# Shaping an antibody Fv against an antitoxin domain

The binder covers a patch of helices and loops on its target, an antitoxin Xre/MbcA/ParS-like toxin-binding domain-containing protein. This surface mixes aromatic, aliphatic and charged side chains and includes the C-terminal tail.

Target sequence: MSMQDMYLSAFKQEHWDTFVELFDEWYATLPTEWKEEARLRGIPEDIGRVLLCEMKDSALKWIEKKVPALGDQSPASYLETEEGTNALRAAILRMPR

Starting antibody Fv: VH: QVQLQESGPGLVKPSETLSLTCTVSGFSILGVQHHWVRQAPGKGLEWLGVIRDDDFTEYNTPFTSRLTISVDTSKNQFSLKLSSVTAADTAVYYCARGLLPLGFHWGQGTLVTVSS VL: EIVLTQSPDFQSVTPKEKVTITCRASQSVDTNLHWYQQKPDQSPKLLIKHASILQSGIPSRFSGSGSGTDFTLTINSLEAEDAATYYCQQTYTWPITFGQGTKLEIK

The two are predicted to dock like this:
């Protein structure tokens, strides 16, 4: 079972949606140029909301980094499929806060 | 205003179970990581563990056999049980919310003394 | 587990002087390193998040820098109310860990 498969099996849409909503007010205060850059890089808006609030513009570099929590794969590689995107959402929920 | 308040007995006998509750007001605990951290008198901060909802927990390695963190979403509370306590478990216990991109929001802390 | 080692453990400092506190991680934590201030009988208070982001309400004399394994908290002109213990914290990987603390006192 891959790291992506493990995260995908743990993914619950309701938990993700509740979590993302917590960022609404924060996200509204962020620079438009960060939001636009995330969009142009193909980052889903909901994932972009969380990452930009928590990491600011460093989120855009993190997307390309190999991450140990992702099995040394990049978030960008997870985003290549719909299943990988949900696996990334589950992984984000489980990162330390 | 978000507030976290620890509650529970301030004195626990050795070998018994330390039990604390954190009551959260002004904010829902759903979808949010909730932590327990302790600090022995005159010592540093020690992270104990985390819970998010009823399906994700992580415990610090020394505590995996003795620590249980749980949540009651209907009461907007989360709890800590630490079994088989000794004098080494005497500490101020903090609950904390790990949501904001900018760090922990801490409770006031409660001293628990383990003594005969 | 990532061990955070702070330096110094203790420092007695004259007001208005610059203070530098370091935190070294046993392996890279990228910028997921945060600084807290704790005064006696109080909860820790977040000063700086993600190595360098000063929190709202924190005086501008506080700053942070670093990435990877080496991090610094700087107080440019120490005030009497800055007497406290300072902790670094990493949130890069589980378990979350803290440095052992640096106690600052005023001469």
């Amino acid at each position: 079972m891959s790291m992506q498969d493990m995260y995908l099996s743990a993914f619950k849409q309701e938990h993700w949606d509740t979590f993302v909503e917590l960022f609404d007010e924060w996200y509204a205060t962020l620079p438009t140029e960060w939001k636009e850059e995330a969009r142009l890089r193909g980052i889903p808006e909901d994932i972009g909301r969380v990452l930009l609030c928590e990491m600011k513009d460093s989120a855009l570099k993190w997307i390309e980094k190999k991450v140990p929590a992702l099995g040394d794969q990049s978030p960008a590689s997870y985003l290549e499929t719909e299943e990988g995107t949900n696996a990334l959402r589950a992984a984000i929920l489980r990162m330390p806060r | 205003q978000v507030q976290l308040q620890e509650s529970g007995p301030g004195l626990v006998k050795p070998s018994e179970t330390l039990s604390l509750t954190c009551t959260v007001s002004g904010f829902s605990i759903l979808g949010v990581q909730h932590h327990w951290v302790r600090q022995a008198p005159g010592k540093g901060l020690e992270w104990l563990g985390v819970i998010r909802d009823d399906d994700f927990t992580e415990y610090n390695t020394p505590f995996t056999s003795r620590l249980t963190i749980s949540v009651d979403t209907s009461k907007n509370q989360f709890s800590l049980k630490l079994s088989s306590v000794t004098a080494a478990d005497t500490a101020v216990y903090y609950c904390a919310r790990g949501l904001l991109p900018l760090g922990f929001h801490w409770g006031q802390g409660t001293l628990v003394t383990v003594s005969s | 587990e990532i061990v955070l080692t702070q330096s110094p453990d203790f420092q007695s400092v004259t007001p208005k002087e610059k203070v530098t506190i370091t935190c070294r991680a046993s392996q890279s934590v990228d910028t997921n390193l945060h600084w807290y201030q704790q005064k006696p009988d109080q909860s820790p208070k977040l000063l700086i998040k993600h190595a360098s982001i000063l929190q709202s309400g924190i005086p501008s004399r506080f700053s942070g820098s670093g990435s990877g394994t080496d991090f610094t908290l700087t107080i440019n002109s120490l005030e009497a109310e800055d007497a406290a213990t300072y902790y670094c914290q990493q949130t890069y990987t589980w378990p979350i860990t803290f440095g052992q603390g640096t106690k600052l006192e005023i001469k």

All structures and binding outcomes here come from prediction, not measurement. Binder residues carry H: for the heavy chain or L: for the light chain, and target residues have no prefix. Numbering runs sequentially along each chain. Each design is made from, and compared with, the best design so far.

## H:H35E/H:D55Y

Q: What does H:H35E/H:D55Y do to the starting design?

A: The pair is predicted to impair binding and is dropped. In CDR-H1, H:H35 hydrogen-bonds to the backbone of R97. In CDR-H2, H:D55 forms a salt bridge with K12 and a hydrogen bond with H15. Neither replacement holds a consistent contact, so either could be responsible.

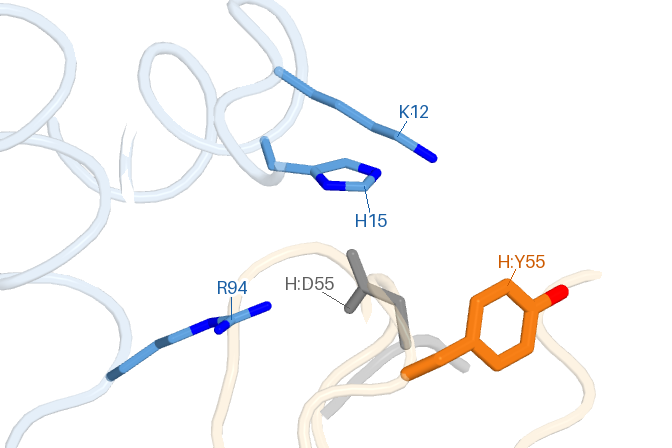
H:D55Y near K12, H15 and R94, with the old side chain gray, the new one orange and target residues blue. In every panel, a dashed line is a polar contact in that particular model; some don't hold up in repeat predictions, and the text doesn't count them.

## H:G98L

Q: How does H:G98L fare in CDR-H3?

A: It comes out behind in the prediction and is set aside. Leucine rests against R97, which glycine only grazes, but H:L99 loses F23 and H:P101 loses C53 and E54. The added bulk may displace the loop.

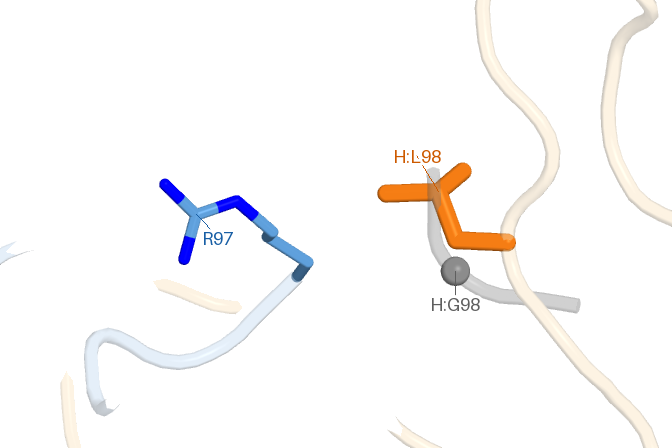
H:G98L beside R97.

## L:Y92F

Q: What follows from L:Y92F in CDR-L3?

A: Predicted binding is about the same, so tyrosine stays. It only brushes P68 and P96, and phenylalanine brushes just P96. The hydroxyl appears to matter little at this edge of the interface.

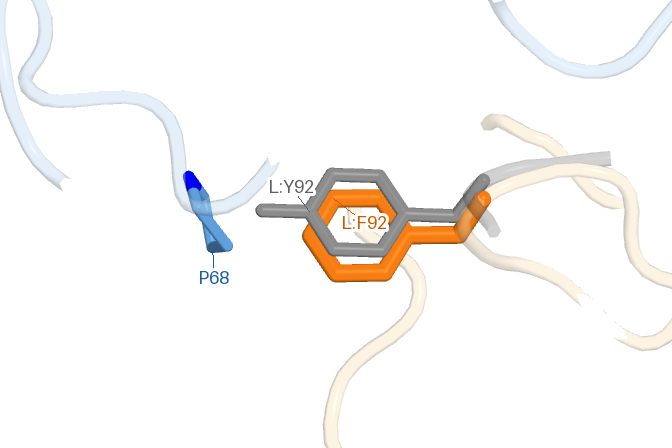
L:Y92F near P68.

## H:Q33L

Q: How does CDR-H1 respond to H:Q33L?

A: The design is far less likely to bind, by the model, and is discarded. Glutamine lies against R97 and hydrogen-bonds to the backbone of L93, M95 and R97. With leucine, the binder cannot be placed reliably, probably because a hydrocarbon side chain cannot supply those bonds.

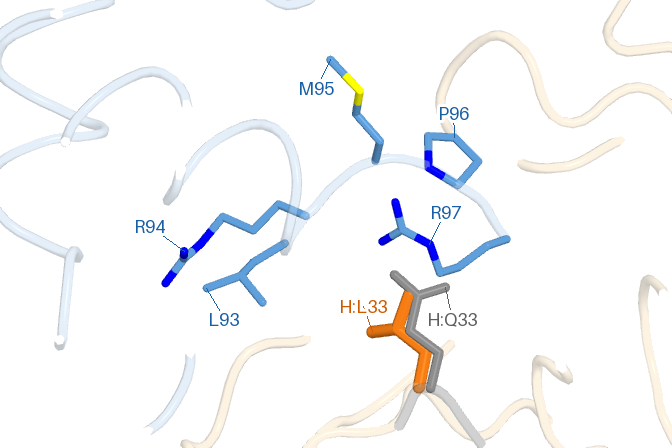
H:Q33L with the target stretch from L93 to R97.

## L:I96P

Q: What is the effect of L:I96P in CDR-L3?

A: It is predicted to impair binding greatly, so isoleucine stays. Isoleucine sits against the target's P96, whereas proline makes no lasting contact. Its shorter reach or constrained backbone may be the cause, and a new contact between L:I53 and K56 does not compensate.

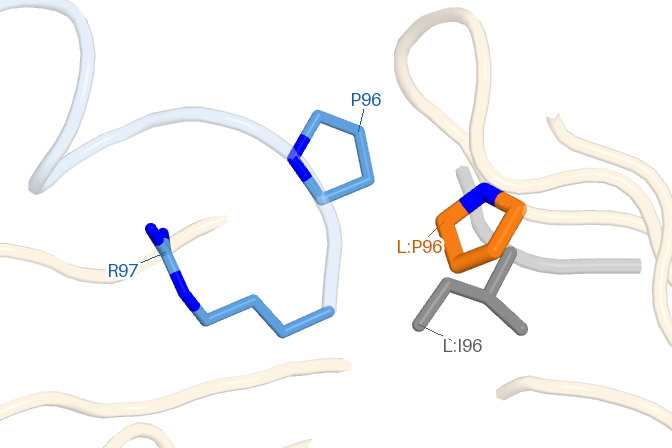
L:I96P beside the target's P96 and R97.

## L:W94Q

Q: Where does L:W94Q leave the design?

A: It falls far behind in the prediction and is dropped. This CDR-L3 tryptophan covers M95 and P96 and hydrogen-bonds to the backbone of R94. Glutamine yields no dependable model of the complex, suggesting that a flexible amide cannot stand in for the broad ring.

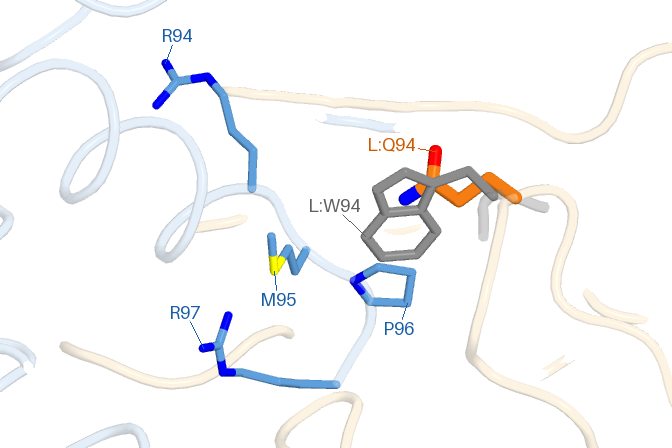
L:W94Q laid onto the earlier design's pose, with R94, M95, P96 and R97.

## H:D55W/L:D30Y

Q: What happens when H:D55W/L:D30Y trades acids for aromatics?

A: Binding becomes far less likely, by the model, and both aspartates stay. H:D55 pairs with K12 and bonds to H15, while L:D30 in CDR-L1 pairs with K65. The variant has no trustworthy placement. Removing the salt bridges, adding bulk or both could explain this.

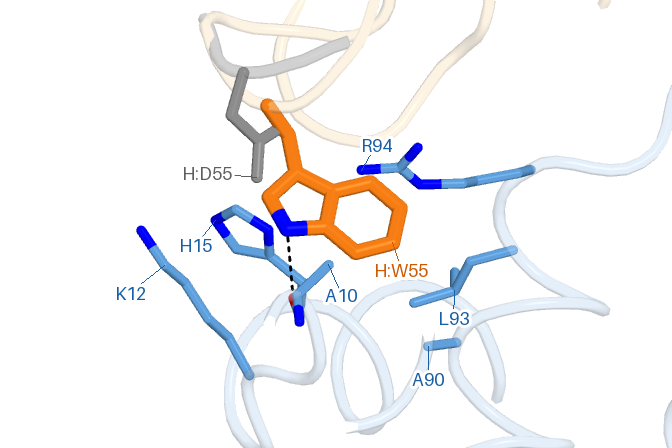
H:D55W with target residues including K12, H15, L93 and R94.

## H:L99Y/H:L102Y

Q: How does CDR-H3 take H:L99Y/H:L102Y?

A: The pair comes out far behind in the prediction and is discarded. H:L99 contacts F23 and H:L102 contacts W26, but the tyrosines meet L22 and E54 instead, and H:P101 loses C53. One or both rings may be too large to sit where the leucines do.

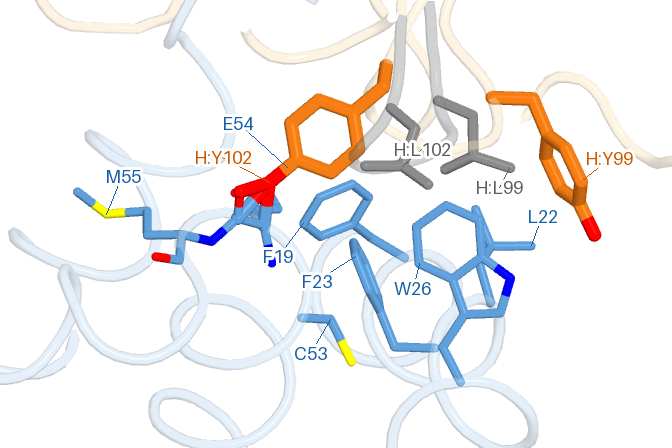
H:L99Y/H:L102Y among target residues including L22, F23, W26 and E54.

## L:W94F

Q: What does L:W94F do to predicted binding?

A: It is predicted to impair binding, so tryptophan stays. Phenylalanine keeps P96 but loses M95 and the bond to the R94 backbone. The setback is smaller than with glutamine, suggesting that an aromatic face does part of the job, with tryptophan's size and ring NH doing the rest.

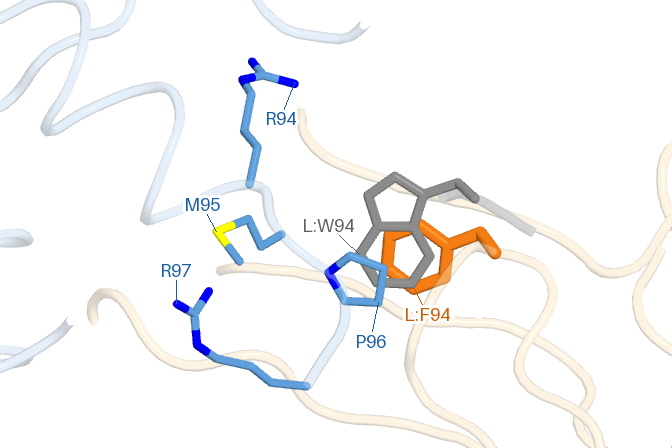
L:W94F beside R94, M95, P96 and R97.

## H:F56W

Q: What does H:F56W do in CDR-H2?

A: It is predicted to improve binding and gives the best design so far. Both rings lie against R94, and the wider indole plausibly offers arginine a better surface. The gain comes despite H:L99 losing F23 and H:P101 losing C53.

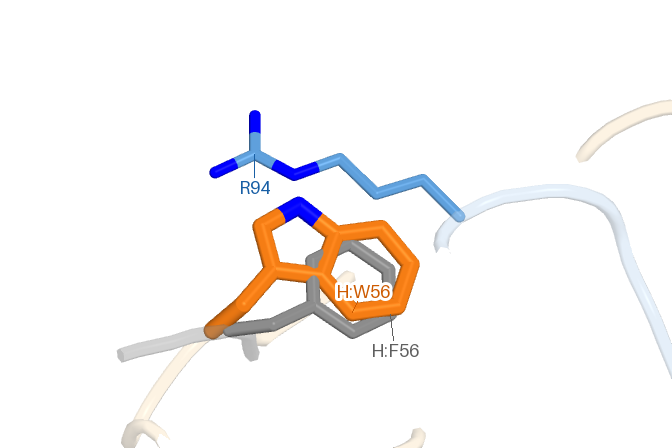
H:F56W beside R94.

## H:F104W

Q: How does H:F104W fare in CDR-H3?

A: It comes out ahead in the prediction and is carried forward with H:F56W. Tryptophan keeps phenylalanine's contact with R97 and adds a hydrogen bond to its backbone, a likely benefit of the ring NH. Elsewhere, H:D54 gains a hydrogen bond to H15, while L:T91 leaves P96.

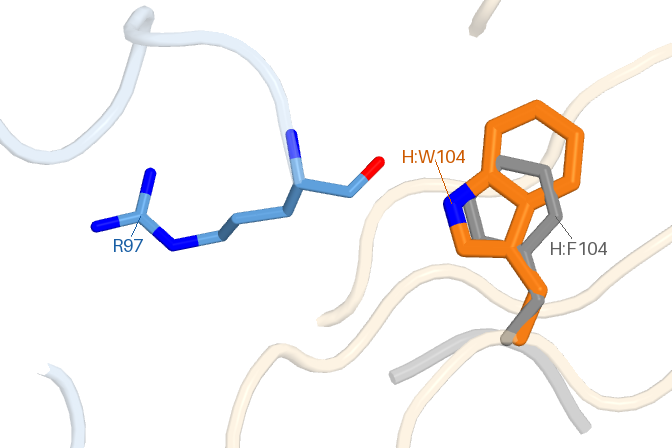
H:F104W beside R97.

## H:L100K/H:L102E

Q: What happens when H:L100K/H:L102E puts charges into CDR-H3?

A: The design is more likely to bind, by the model, and both substitutions are kept. Like the leucines they replace, lysine lies against E54 and R97, and glutamate against W26. H:P101 trades E54 for C53. Lysine may suit the acidic E54, but no salt bridge appears, and the contacts neither explain the gain nor show which substitution drives it.

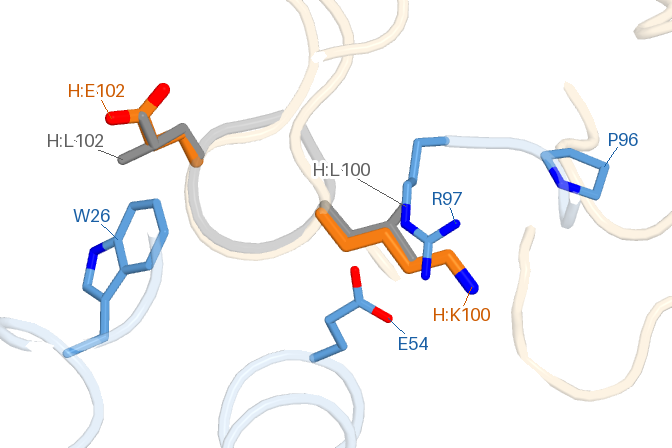
H:L100K/H:L102E with W26, E54, P96 and R97.

## H:K100R

Q: What follows from H:K100R?

A: The prediction is essentially level, so lysine stays. Arginine keeps the contacts with E54 and R97 and adds a hydrogen bond to the P96 backbone. Either long, positive side chain seems acceptable, and the extra bond brings no evident advantage.

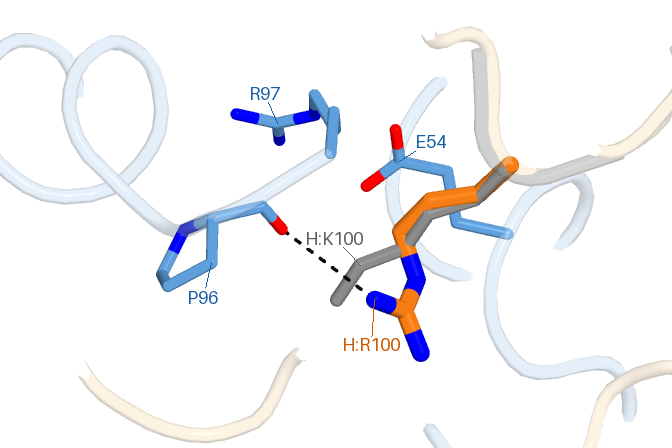
H:K100R near E54, P96 and R97.

## H:G31H/H:D54Q

Q: Where does H:G31H/H:D54Q leave the design?

A: It comes out behind in the prediction and is dropped. In CDR-H1, glycine skims T18, F19 and L22, whereas histidine settles against H15 and T18. In CDR-H2, glutamine gives up aspartate's hold on H15. H:V32 also loses L22. Histidine may crowd the site, but its effect is not isolated.

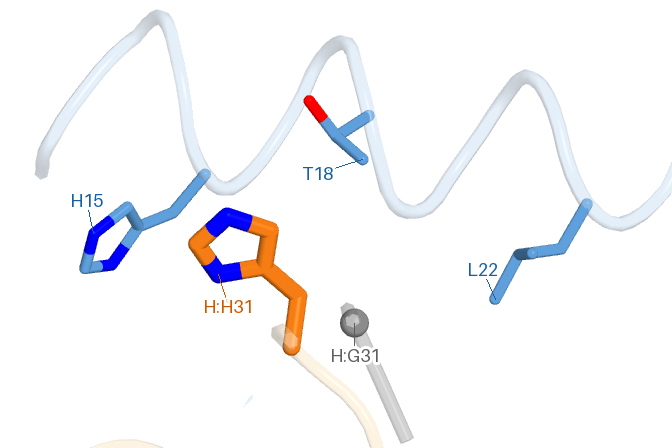
H:G31H beside H15, T18 and L22.

## H:F27Y/H:L99E

Q: What is the effect of H:F27Y/H:L99E?

A: The pair is predicted to impair binding severely and is discarded. Tyrosine loses the contact that H:F27 in CDR-H1 makes with L22. H:L99 now rests on W26, but glutamate only grazes L22 and R97. Added polarity at either position may be a poor match for this hydrophobic patch.

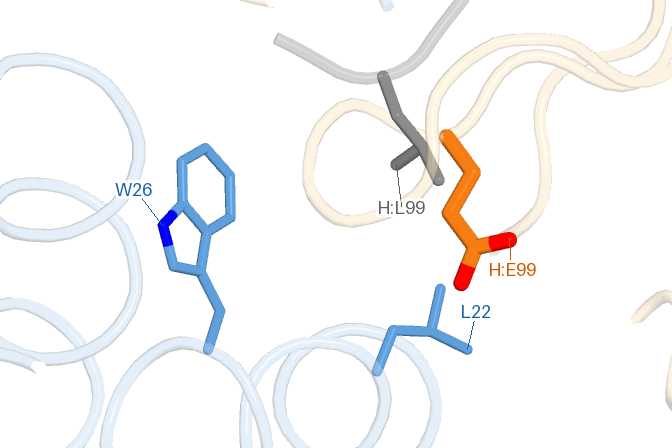
H:L99E near L22 and W26.

## H:D54T/L:H50N

Q: How does H:D54T/L:H50N compare with the best design so far?

A: It is less likely to bind, by the model, and is set aside. Threonine loses aspartate's packing and hydrogen bond with H15. In CDR-L2, L:H50 has no stable contact at this stage, and asparagine merely brushes E54. The loss at H15 seems the likelier cause, though the pair cannot prove it.

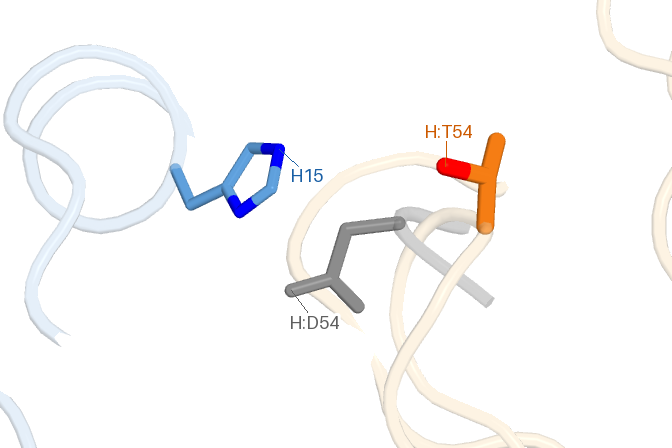
H:D54T near H15.

## H:H35Y/L:W94F

Q: What comes of combining H:H35Y/L:W94F?

A: The combination falls behind in the prediction and is dropped. Tyrosine bonds to the backbone of R97, which H:H35 now hardly reaches, but H:Q33 loses its hold on R97. Phenylalanine covers M95 and P96 without tryptophan's bond to R94. L:W94F also trails on its own in the starting design, so the part played by H:H35Y is unclear.

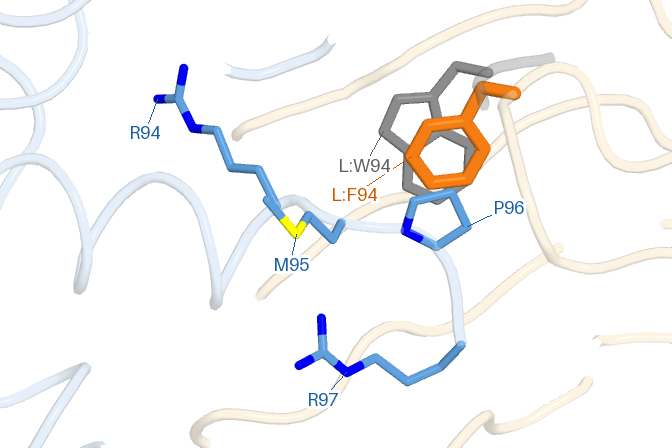
L:W94F with R94, M95, P96 and R97.

## H:D54N

Q: How does CDR-H2 respond to H:D54N?

A: The substitution is predicted to impair binding, so aspartate stays. Asparagine is similar in size, yet loses the contact with H15, and H:R52 loses its bond to the L93 backbone. Glutamine and threonine also let go of H15, which suggests that the carboxylate matters.

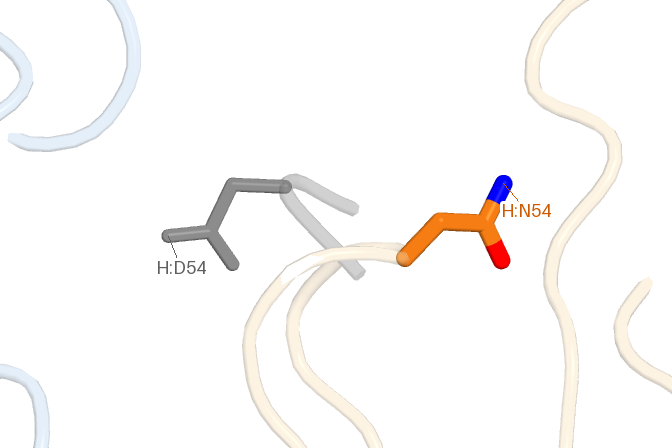
H:D54N with the old binder laid onto the new pose and no target residue close enough to draw.

## H:F56W/H:L100K/H:L102E/H:F104W

The best design overall carries these substitutions. By the model, it is far more likely to bind than the starting design, and its interface is predicted with confidence.

Final sequence: VH: QVQLQESGPGLVKPSETLSLTCTVSGFSILGVQHHWVRQAPGKGLEWLGVIRDDDWTEYNTPFTSRLTISVDTSKNQFSLKLSSVTAADTAVYYCARGLKPEGWHWGQGTLVTVSS VL: EIVLTQSPDFQSVTPKEKVTITCRASQSVDTNLHWYQQKPDQSPKLLIKHASILQSGIPSRFSGSGSGTDFTLTINSLEAEDAATYYCQQTYTWPITFGQGTKLEIK

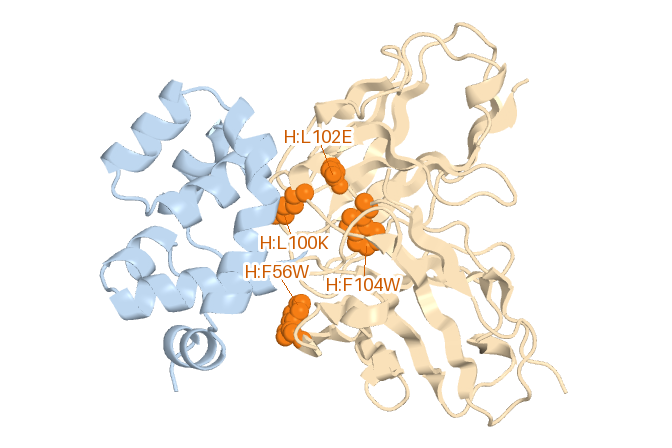
The whole final complex, with the target pale blue, the binder pale orange and the side chains of H:F56W/H:L100K/H:L102E/H:F104W as orange spheres.

## What this target wants from a binder

The predictions favor side chains that both cover the target's tail and hydrogen-bond to its backbone: glutamine at H:33 and tryptophan at L:94 and H:104. They also favor tryptophan at H:56 against R94, isoleucine at L:96 against P96, and aspartate at H:54 beside H15.

On the helical patch of L22, F23 and W26, the favored design keeps nonpolar H:F27, H:L99 and H:P101. Nearby, lysine at H:100 and glutamate at H:102 are favored as a pair, with arginine about as good as lysine.

The predictions argue against removing the tail's hydrogen-bond partners, neutralizing H:D54, or placing leucine at H:98 or proline at L:96. On the evidence of paired substitutions only, they also disfavor tyrosines at H:99 and H:102, added polarity at H:27 and H:99, and aromatics in place of H:D55 and L:D30.